A phenylalanine sat among leucines on a helical surface, forming a hydrophobic patch bordered by charged side chains. That was our site, and it belonged to ATP synthase subunit delta from Bradymonadales.

The target's sequence was: MAKVPVARRYARALLELATEAGKVDVLNTSLSWLGEAFAQSEELRQALLNPGVTLAERRRVIEALAAARGWDGLMRNFVMLLLDRDRLRYIEAIAEDFSAGVDMQAGRVRARVTSASPLDEGQIAEIKAALARKTGKEVLVETSVDESLIGGVVARVGGSIYDGSVRTRLKRMREAILNEV

The starting design, a helical minibinder of 74 residues, was: EELTEKERRRDRKTYYIVAAYFDLAEGDFDEAQEALNEAKANMDDDDDETEEEYRRWFRRFQRRIRRRRRQRRQ

Backbone model:
């Protein structure tokens, strides 16, 4: 997750406004879609960020998106403000930080879990449960594979790193067996 | 048409509310105050219940601007 301080400030300000307006979920849905659309579409990025496209043309693109997606007026005005302030280039980071703030309000935290080979659903559930115990929060797990890892699993939760290696699990299992006897 | 003017005032009010939050987040206190004043100028006096919620919000936000100004000076 990229750290862009301006985007965090905007996401926090918008979350505060959305909370007071009772529109957090509606905005989170619309922002998540737009952030993903920016990530995946060079065409959209060029249409909205290229200085060779006039401001009036960029506004028309935003209006078309708002109409096609059924955006709430608050969402539409937010995007228009970002355009007017030359901040729309941060929309991906803003959407990520907004979603993280929504999760935090709900007592959730995201964990990036990297493993040497793909994890099945049972393994993901075990990791989620272990991280939930350590953090005291509900954990949303995002997985990725990095074959360069020398076995085990690495989880990043906020600024903390947890190494859930196979050796650690075996050690705990051994200890549980020995202590029961 | 009357609904259309209501919609335009609501849209302008909402735009300036968003602008006020952004200006305050940037530490641009004069701009945040101007945006707040513009949002107030677009109040709809005919919608008493909703407009009272906005009036309470405006008072809270005004206090927030003043507090943030003092904090920067201190």
């Amino acid at each position: 997750m990229a750290k862009v301080p301006v985007a965090r400030r905007y996401a926090r300000a918008l979350l505060e406004l959305a909370t007071e307006a009772g529109k957090v979920d509606v905005l989170n849905t619309s922002l998540s879609w737009l952030g993903e659309a920016f990530a995946q579409s060079e065409e959209l990025r060029q249409a909205l960020l290229n200085p060779g496209v006039t401001l009036a043309e960029r506004r028309r693109v935003i209006e078309a998106l708002a109409a096609a997606r059924g955006w709430d007026g608050l969402m539409r005005n937010f995007v228009m403000l970002l355009l007017d302030r030359d901040r729309l280039r941060y929309i991906e980071a803003i959407a990520e930080d907004f979603s993280a703030g929504v999760d935090m309000q709900a007592g959730r935290v995201r964990a990036r879990v990297t493993s040497a080979s793909p994890l099945d659903e049972g393994q993901i559930a075990e990791i989620k449960a272990a991280l939930a115990r350590k953090t005291g929060k509900e954990v949303l797990v995002e997985t990725s594979v990095d074959e360069s890892l020398i076995g085990g699993v690495v989880a990043r939760v906020g600024g903390s790193i947890y190494d859930g290696s196979v050796r650690t699990r075996l050690k705990r299992m051994r200890e549980a067996i020995l202590n029961e006897v | 048409e009357e609904l259309t003017e209501k919609e335009r005032r609501r849209d302008r009010k909402t735009y300036y509310i968003v602008a006020a939050y952004f200006d305050l987040a940037e530490g641009d206190f004069d701009e945040a105050q101007e945006a707040l004043n513009e949002a107030k100028a677009n109040m709809d006096d005919d919608d008493d219940e909703t407009e009272e919620e906005y009036r309470r919000w405006f008072r809270r936000f005004q206090r927030r601007i003043r507090r943030r100004r003092r904090q920067r000076r201190q």

Every structure and outcome I describe reflects a computed view of the interface, with nothing measured at the bench.

At the outset, the binder's first helix made most of the contacts. Its Val18 and Phe22 met that phenylalanine, target Phe78, while Tyr15 and Tyr21 lay against nearby leucines and hydrogen-bonded to acidic target residues. The third helix added polar contacts with target Glu16 and Glu20. Each new design was built from the best so far, the current lead, and compared with it.

The first design combined Y15Q and Y21D, and led to a large loss in predicted affinity. Binder Tyr15 had rested against target Asn77, Met80 and Leu81 and hydrogen-bonded to Asp84. Binder Tyr21 had covered target Glu16 and Leu17 and hydrogen-bonded to Glu20. The variant could not be placed reliably. Losing the rings probably cost buried surface, and aspartate may have repelled the glutamates, but the mutations' effects could not be separated.

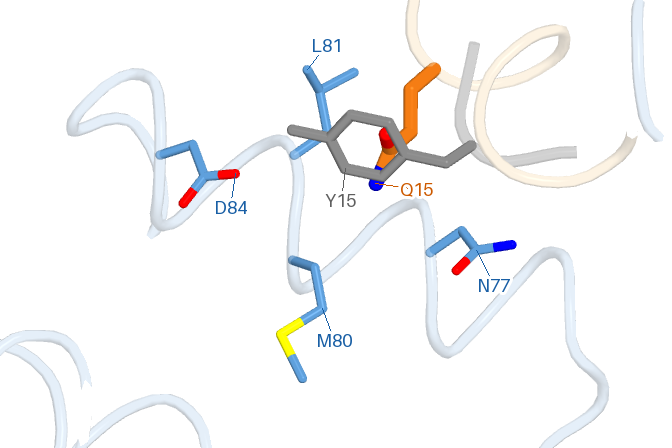
Y15Q is shown near Asn77, Met80, Leu81 and Asp84, with the old side chain gray, the new one orange and these target residues blue. In every panel, a dashed line is a polar contact in that particular model; the text counts only contacts that most of the models share.

In silico, the A25Q design's affinity declined relative to the current lead. Binder Ala25, on the first helix, had only grazed target Arg9 and Ala13, and with glutamine no dependable arrangement emerged. A light contact need not mean spare room, and I suspect this gap suited little more than a methyl group.

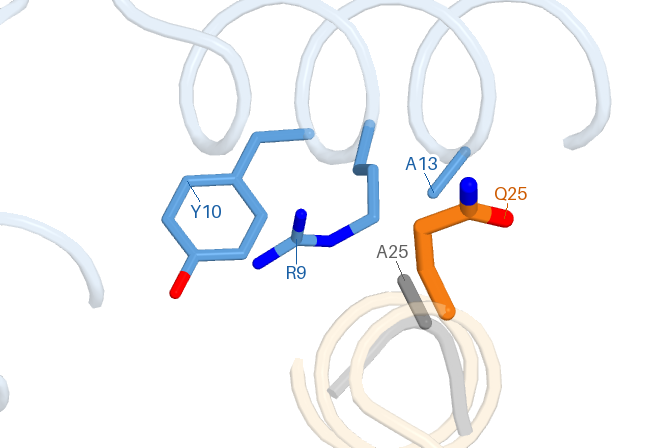
A25Q appears beside target Arg9, Tyr10 and Ala13.

The E26N design's predicted binding underperformed the current lead. Binder Glu26 had formed salt bridges with target Arg9 and Arg87, while leaning on Tyr10 and hydrogen-bonding to it. The new complex was too uncertain to read. Asparagine is shorter and neutral, so it plausibly lacked both the reach and the charge for this basic edge.

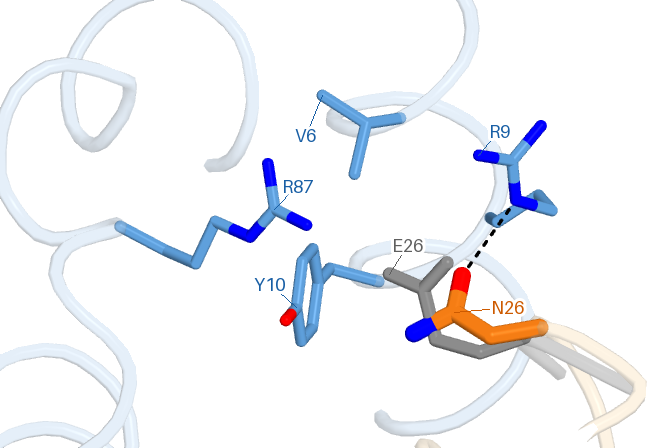
E26N is drawn with target Val6, Arg9, Tyr10 and Arg87.

Next came A19L, and modelled binding worsened. On the first helix, binder Ala19 had just brushed target Leu81 and Arg85. Leucine might seem a natural partner for another leucine, but the design found no convincing placement. Its bulk may have held the helix away from the surface.

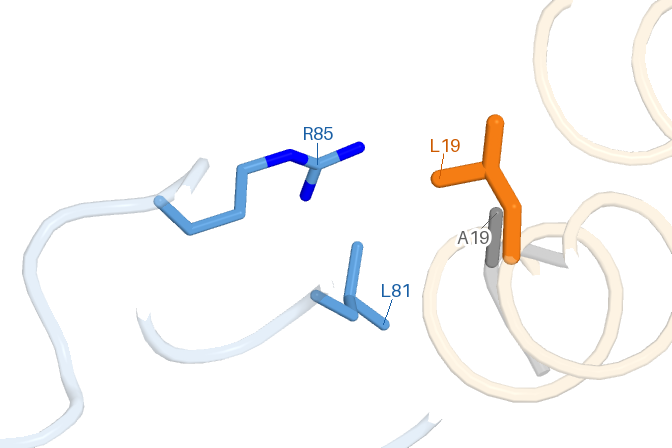
A19L sits next to target Leu81 and Arg85.

The computed binding call for D11E with Y15F was a large loss. Binder Asp11 had made a salt bridge with target Arg76 and hydrogen bonds with Asn77, and binder Tyr15 had hydrogen-bonded to target Asp84. Both mutations were conservative, yet the binder's position became uncertain. Glutamate carries its charge farther out and phenylalanine lacks the hydroxyl, so either or both could have upset this polar network.

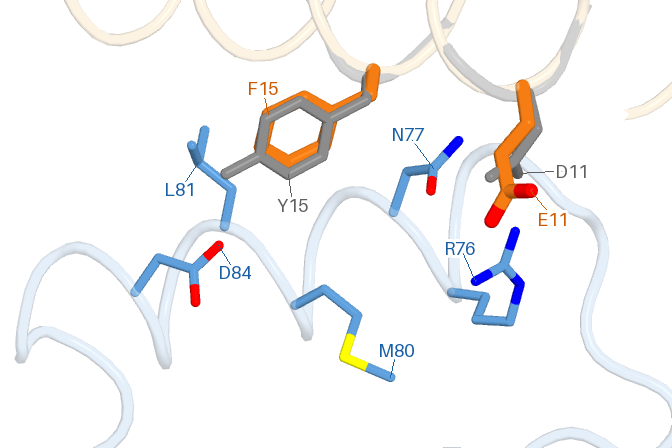
Y15F and D11E are laid onto the earlier design's pose, by target Arg76, Asn77, Met80, Leu81 and Asp84.

T14I led to a large gain in predicted affinity. Binder Thr14 had touched target Leu74. Isoleucine kept that contact and also reached Asn77, although a backbone hydrogen bond between binder Asp11 and target Asn77 disappeared. Trading a hydroxyl for more hydrocarbon probably gave the target's leucine a better partner to shelter it from water. This design replaced the starting one as the current lead.

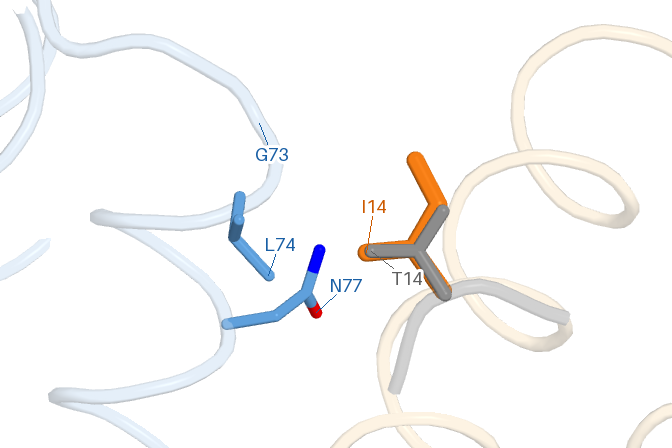
T14I is shown against target Gly73, Leu74 and Asn77.

In silico, affinity with F22V improved over the current lead. Binder Phe22 had spread across target Tyr10, Ala13, Leu14, Phe78 and Leu81. Valine kept only Tyr10 and Leu81, and binder Val18 lost its contact with target Leu81. The contacts alone did not explain the gain, though a smaller hydrophobic group may have let the helix settle more comfortably. F22V was carried forward with T14I.

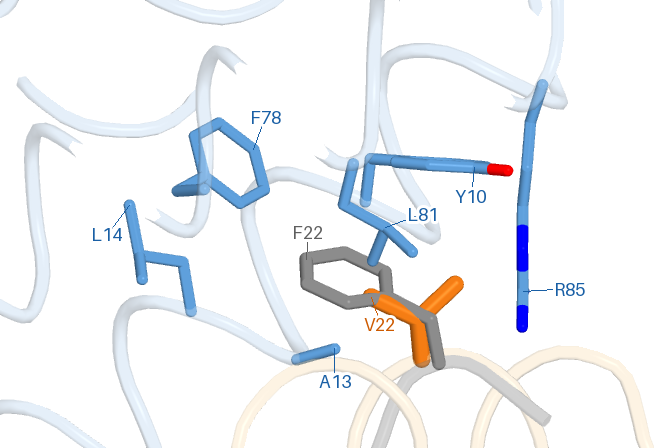
F22V appears among target Tyr10, Ala13, Leu14, Phe78, Leu81 and Arg85.

The design pairing Y15E and R68E fell far short of the current lead in predicted binding. Binder Tyr15 had lain over target Met80 and Leu81 beside Asp84, while Arg68, on the binder's third helix, had skimmed target Glu16. No trustworthy pose remained. Each mutation brought negative charge toward an acidic target residue, so repulsion may have compounded the loss of the ring.

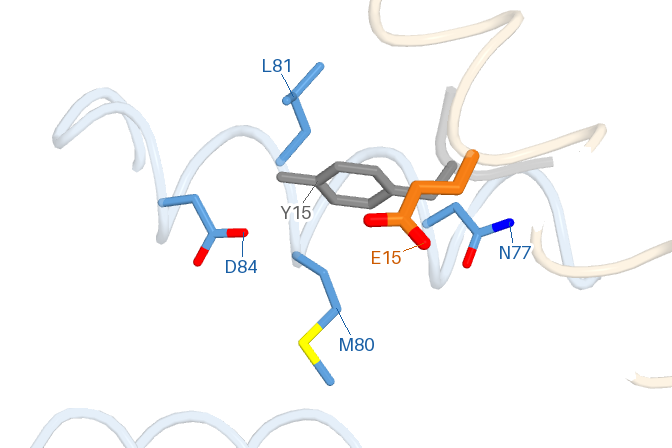
Y15E is drawn beside target Asn77, Met80, Leu81 and Asp84.

Then came Y15L with V18Y, and modelled binding worsened sharply. Binder Val18 had nestled against target Leu17 and Phe78 in the middle of the patch, where tyrosine may have been too large. Leucine at binder position 15, meanwhile, could not supply the old hydrogen bond to target Asp84. With no reliable complex and both mutations present, either explanation stayed open.

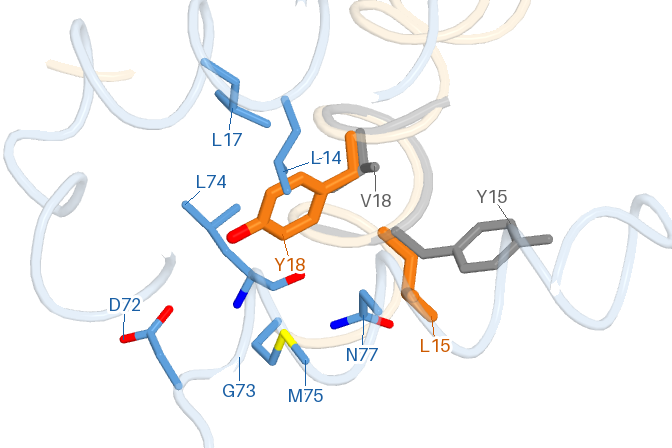
Y15L and V18Y are overlaid on the earlier design's pose, near target Leu14, Leu17, Leu74, Met75 and Asn77.

For Y21V, the computed binding call was a loss. Binder Tyr21 had stretched along target Glu16, Leu17 and Glu20, hydrogen-bonding to Glu20, whereas valine touched only Ala13 and Leu17. Binder Trp57 gained contact with target Leu17, but binder Glu26 and Arg64 lost their respective salt bridges to target Arg9 and Glu20, and binder Asp11 lost its hydrogen bond to target Asn77. Tyrosine seemed better able to span this boundary between hydrophobic and acidic surface.

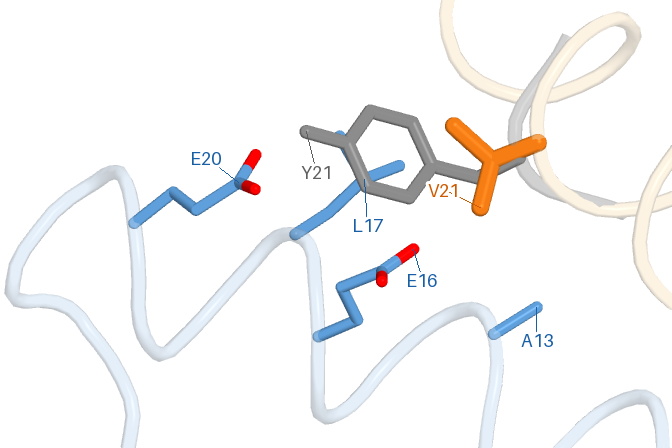
Y21V is shown with target Ala13, Glu16, Leu17 and Glu20.

V18I gave roughly equal predicted affinity. Isoleucine retained the binder valine's contacts with target Leu17 and Phe78 and added Leu74, Asn77 and Leu81. There was apparently room for an extra carbon, but touching more residues brought no clear benefit, and the current lead kept Val18.

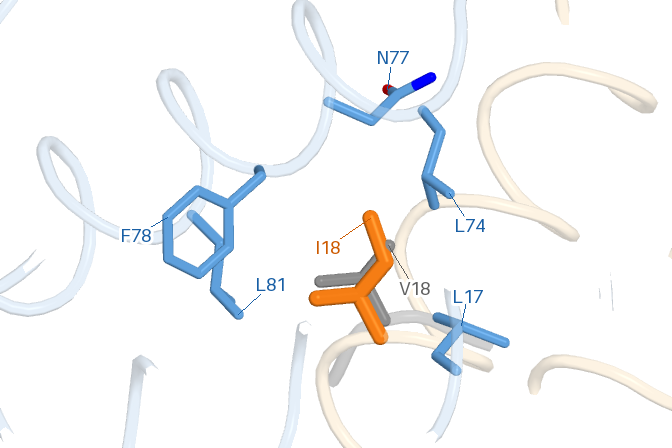
V18I lies among target Leu17, Leu74, Asn77, Phe78 and Leu81.

In silico, I14W with Y15M sent affinity far below that of the current lead. The binder adopted a different pose. Where its Ile14 had met target Leu74 and Asn77, tryptophan met Leu17, Arg169, Leu170 and Met173. Binder Met15 touched target Asn77, Phe78 and Leu81, without tyrosine's bond to Asp84. The bulky indole, the missing tyrosine, or both may have disfavored the original fit.

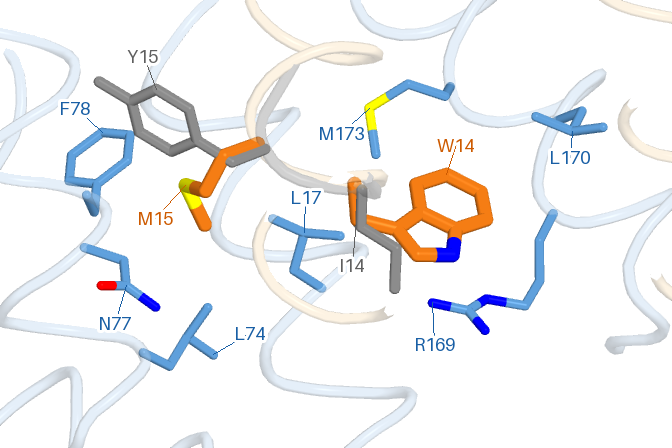
Y15M and I14W appear with the old binder laid onto the new pose, near target Leu17, Leu74, Asn77, Phe78, Arg169, Leu170 and Met173.

The I17T design's predicted binding about matched the current lead. Isoleucine and threonine at this first-helix position both rested on the target's Leu17. Threonine's methyl group perhaps sufficed for that modest contact, suggesting some tolerance for polarity here. The binder kept Ile17.

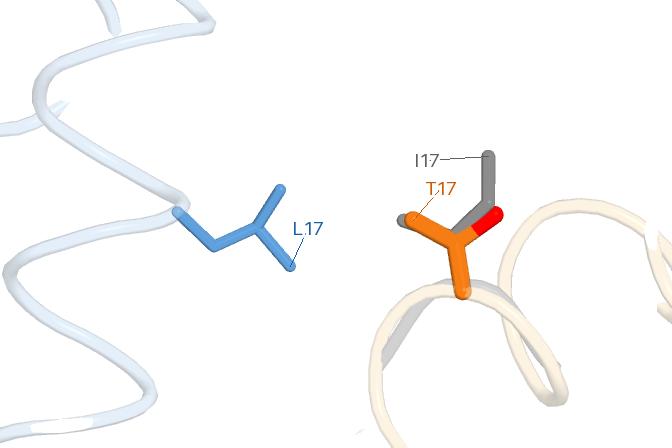
The binder's I17T is drawn against the target's Leu17.

When D11F was introduced, modelled binding worsened. Binder Asp11 had held a salt bridge to target Arg76 and a hydrogen bond to Asn77, while phenylalanine simply lay against Arg76. At this polar edge, packing alone apparently did not repay the lost interactions.

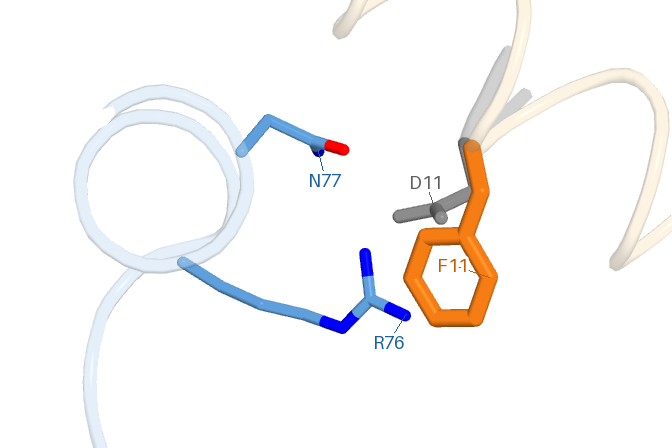
D11F sits beside target Arg76 and Asn77.

The computed binding call for Y21F with V22Y was a large loss. Binder Tyr21 gave up the hydroxyl that had reached target Glu20, and compact Val22, previously against target Tyr10 and Leu81, became a large ring with a polar tip. The resulting placement was unreliable. Phenylalanine had fitted at position 22 earlier, so a ring alone seemed an insufficient explanation. Removing one hydroxyl, burying the other, or both may have mattered.

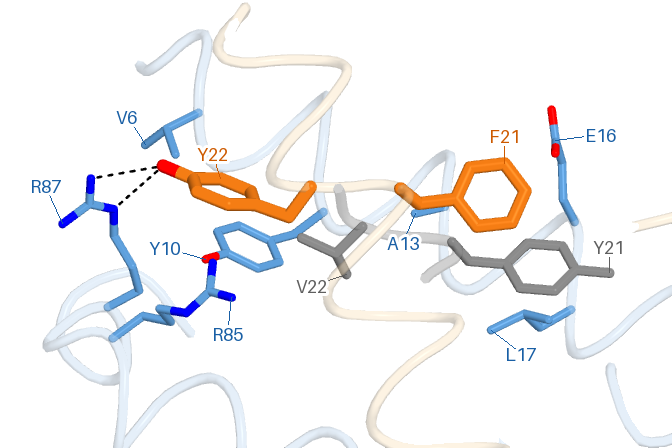
Y21F and V22Y are shown with target Val6, Tyr10, Ala13, Glu16, Leu17, Arg85 and Arg87.

D11R with L36A produced a gain in predicted affinity. Binder Arg11 exchanged aspartate's bonds to target Arg76 and Asn77 for a salt bridge to Glu63, and lay against Arg76 despite their like charges. Binder Trp57 lost its hydrogen bond to target Glu20. Position 36, on the binder's second helix, had no persistent target contact before or after. The new salt bridge was a plausible cause, but an indirect effect of L36A could not be excluded. Both mutations were kept.

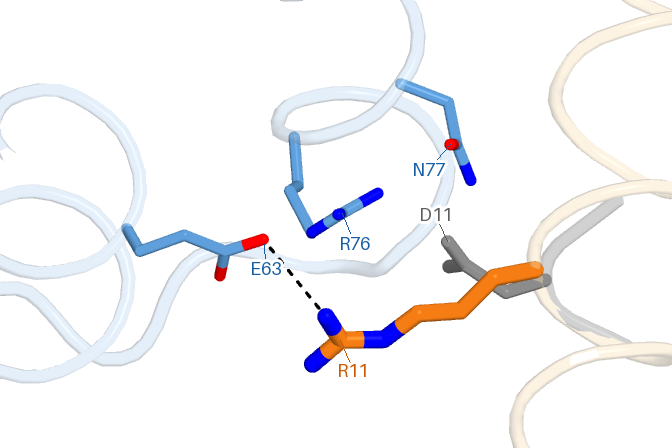
D11R appears with target Glu63, Arg76 and Asn77.

That design, carrying D11R, T14I, F22V and L36A, was the best overall. Its predicted binding was far better than the starting design's, and its interface was modelled with confidence.

Its sequence was: EELTEKERRRRRKIYYIVAAYVDLAEGDFDEAQEAANEAKANMDDDDDETEEEYRRWFRRFQRRIRRRRRQRRQ

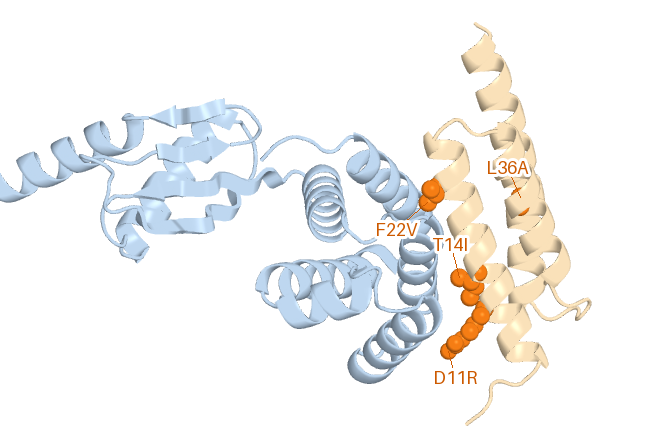
The whole final complex has the target in pale blue and the binder in pale orange, with side chains changed from the start as orange spheres.

So what did this target want? The predictions favored a helix presenting moderately sized, branched hydrophobic side chains to the central patch. Binder position 14 preferred isoleucine against target Leu74, position 18 accepted valine or isoleucine against target Leu17 and Phe78, and position 22 preferred valine against target Tyr10 and Leu81. The binder's alanines at 19 and 25 fared better than their larger replacements, while position 17 tolerated threonine.

Around that center, the predictions favored binder tyrosines at 15 and 21, covering hydrophobic surface while reaching target Asp84 and Glu20, although Tyr15 was only ever changed alongside another residue. At the rim, the best design paired opposite charges: binder Glu26 with target Arg9, binder Arg11 with target Glu63, binder Asp23 with target Arg85, and the third helix's arginines with target Glu16 and Glu20. The Asp23 and Arg64 pairings were never tested by mutating those residues.

The changes to avoid, as far as these predictions went, were added bulk in close-fitting positions, acids facing the target's acids, and the removal of polar contacts with nothing comparable in their place.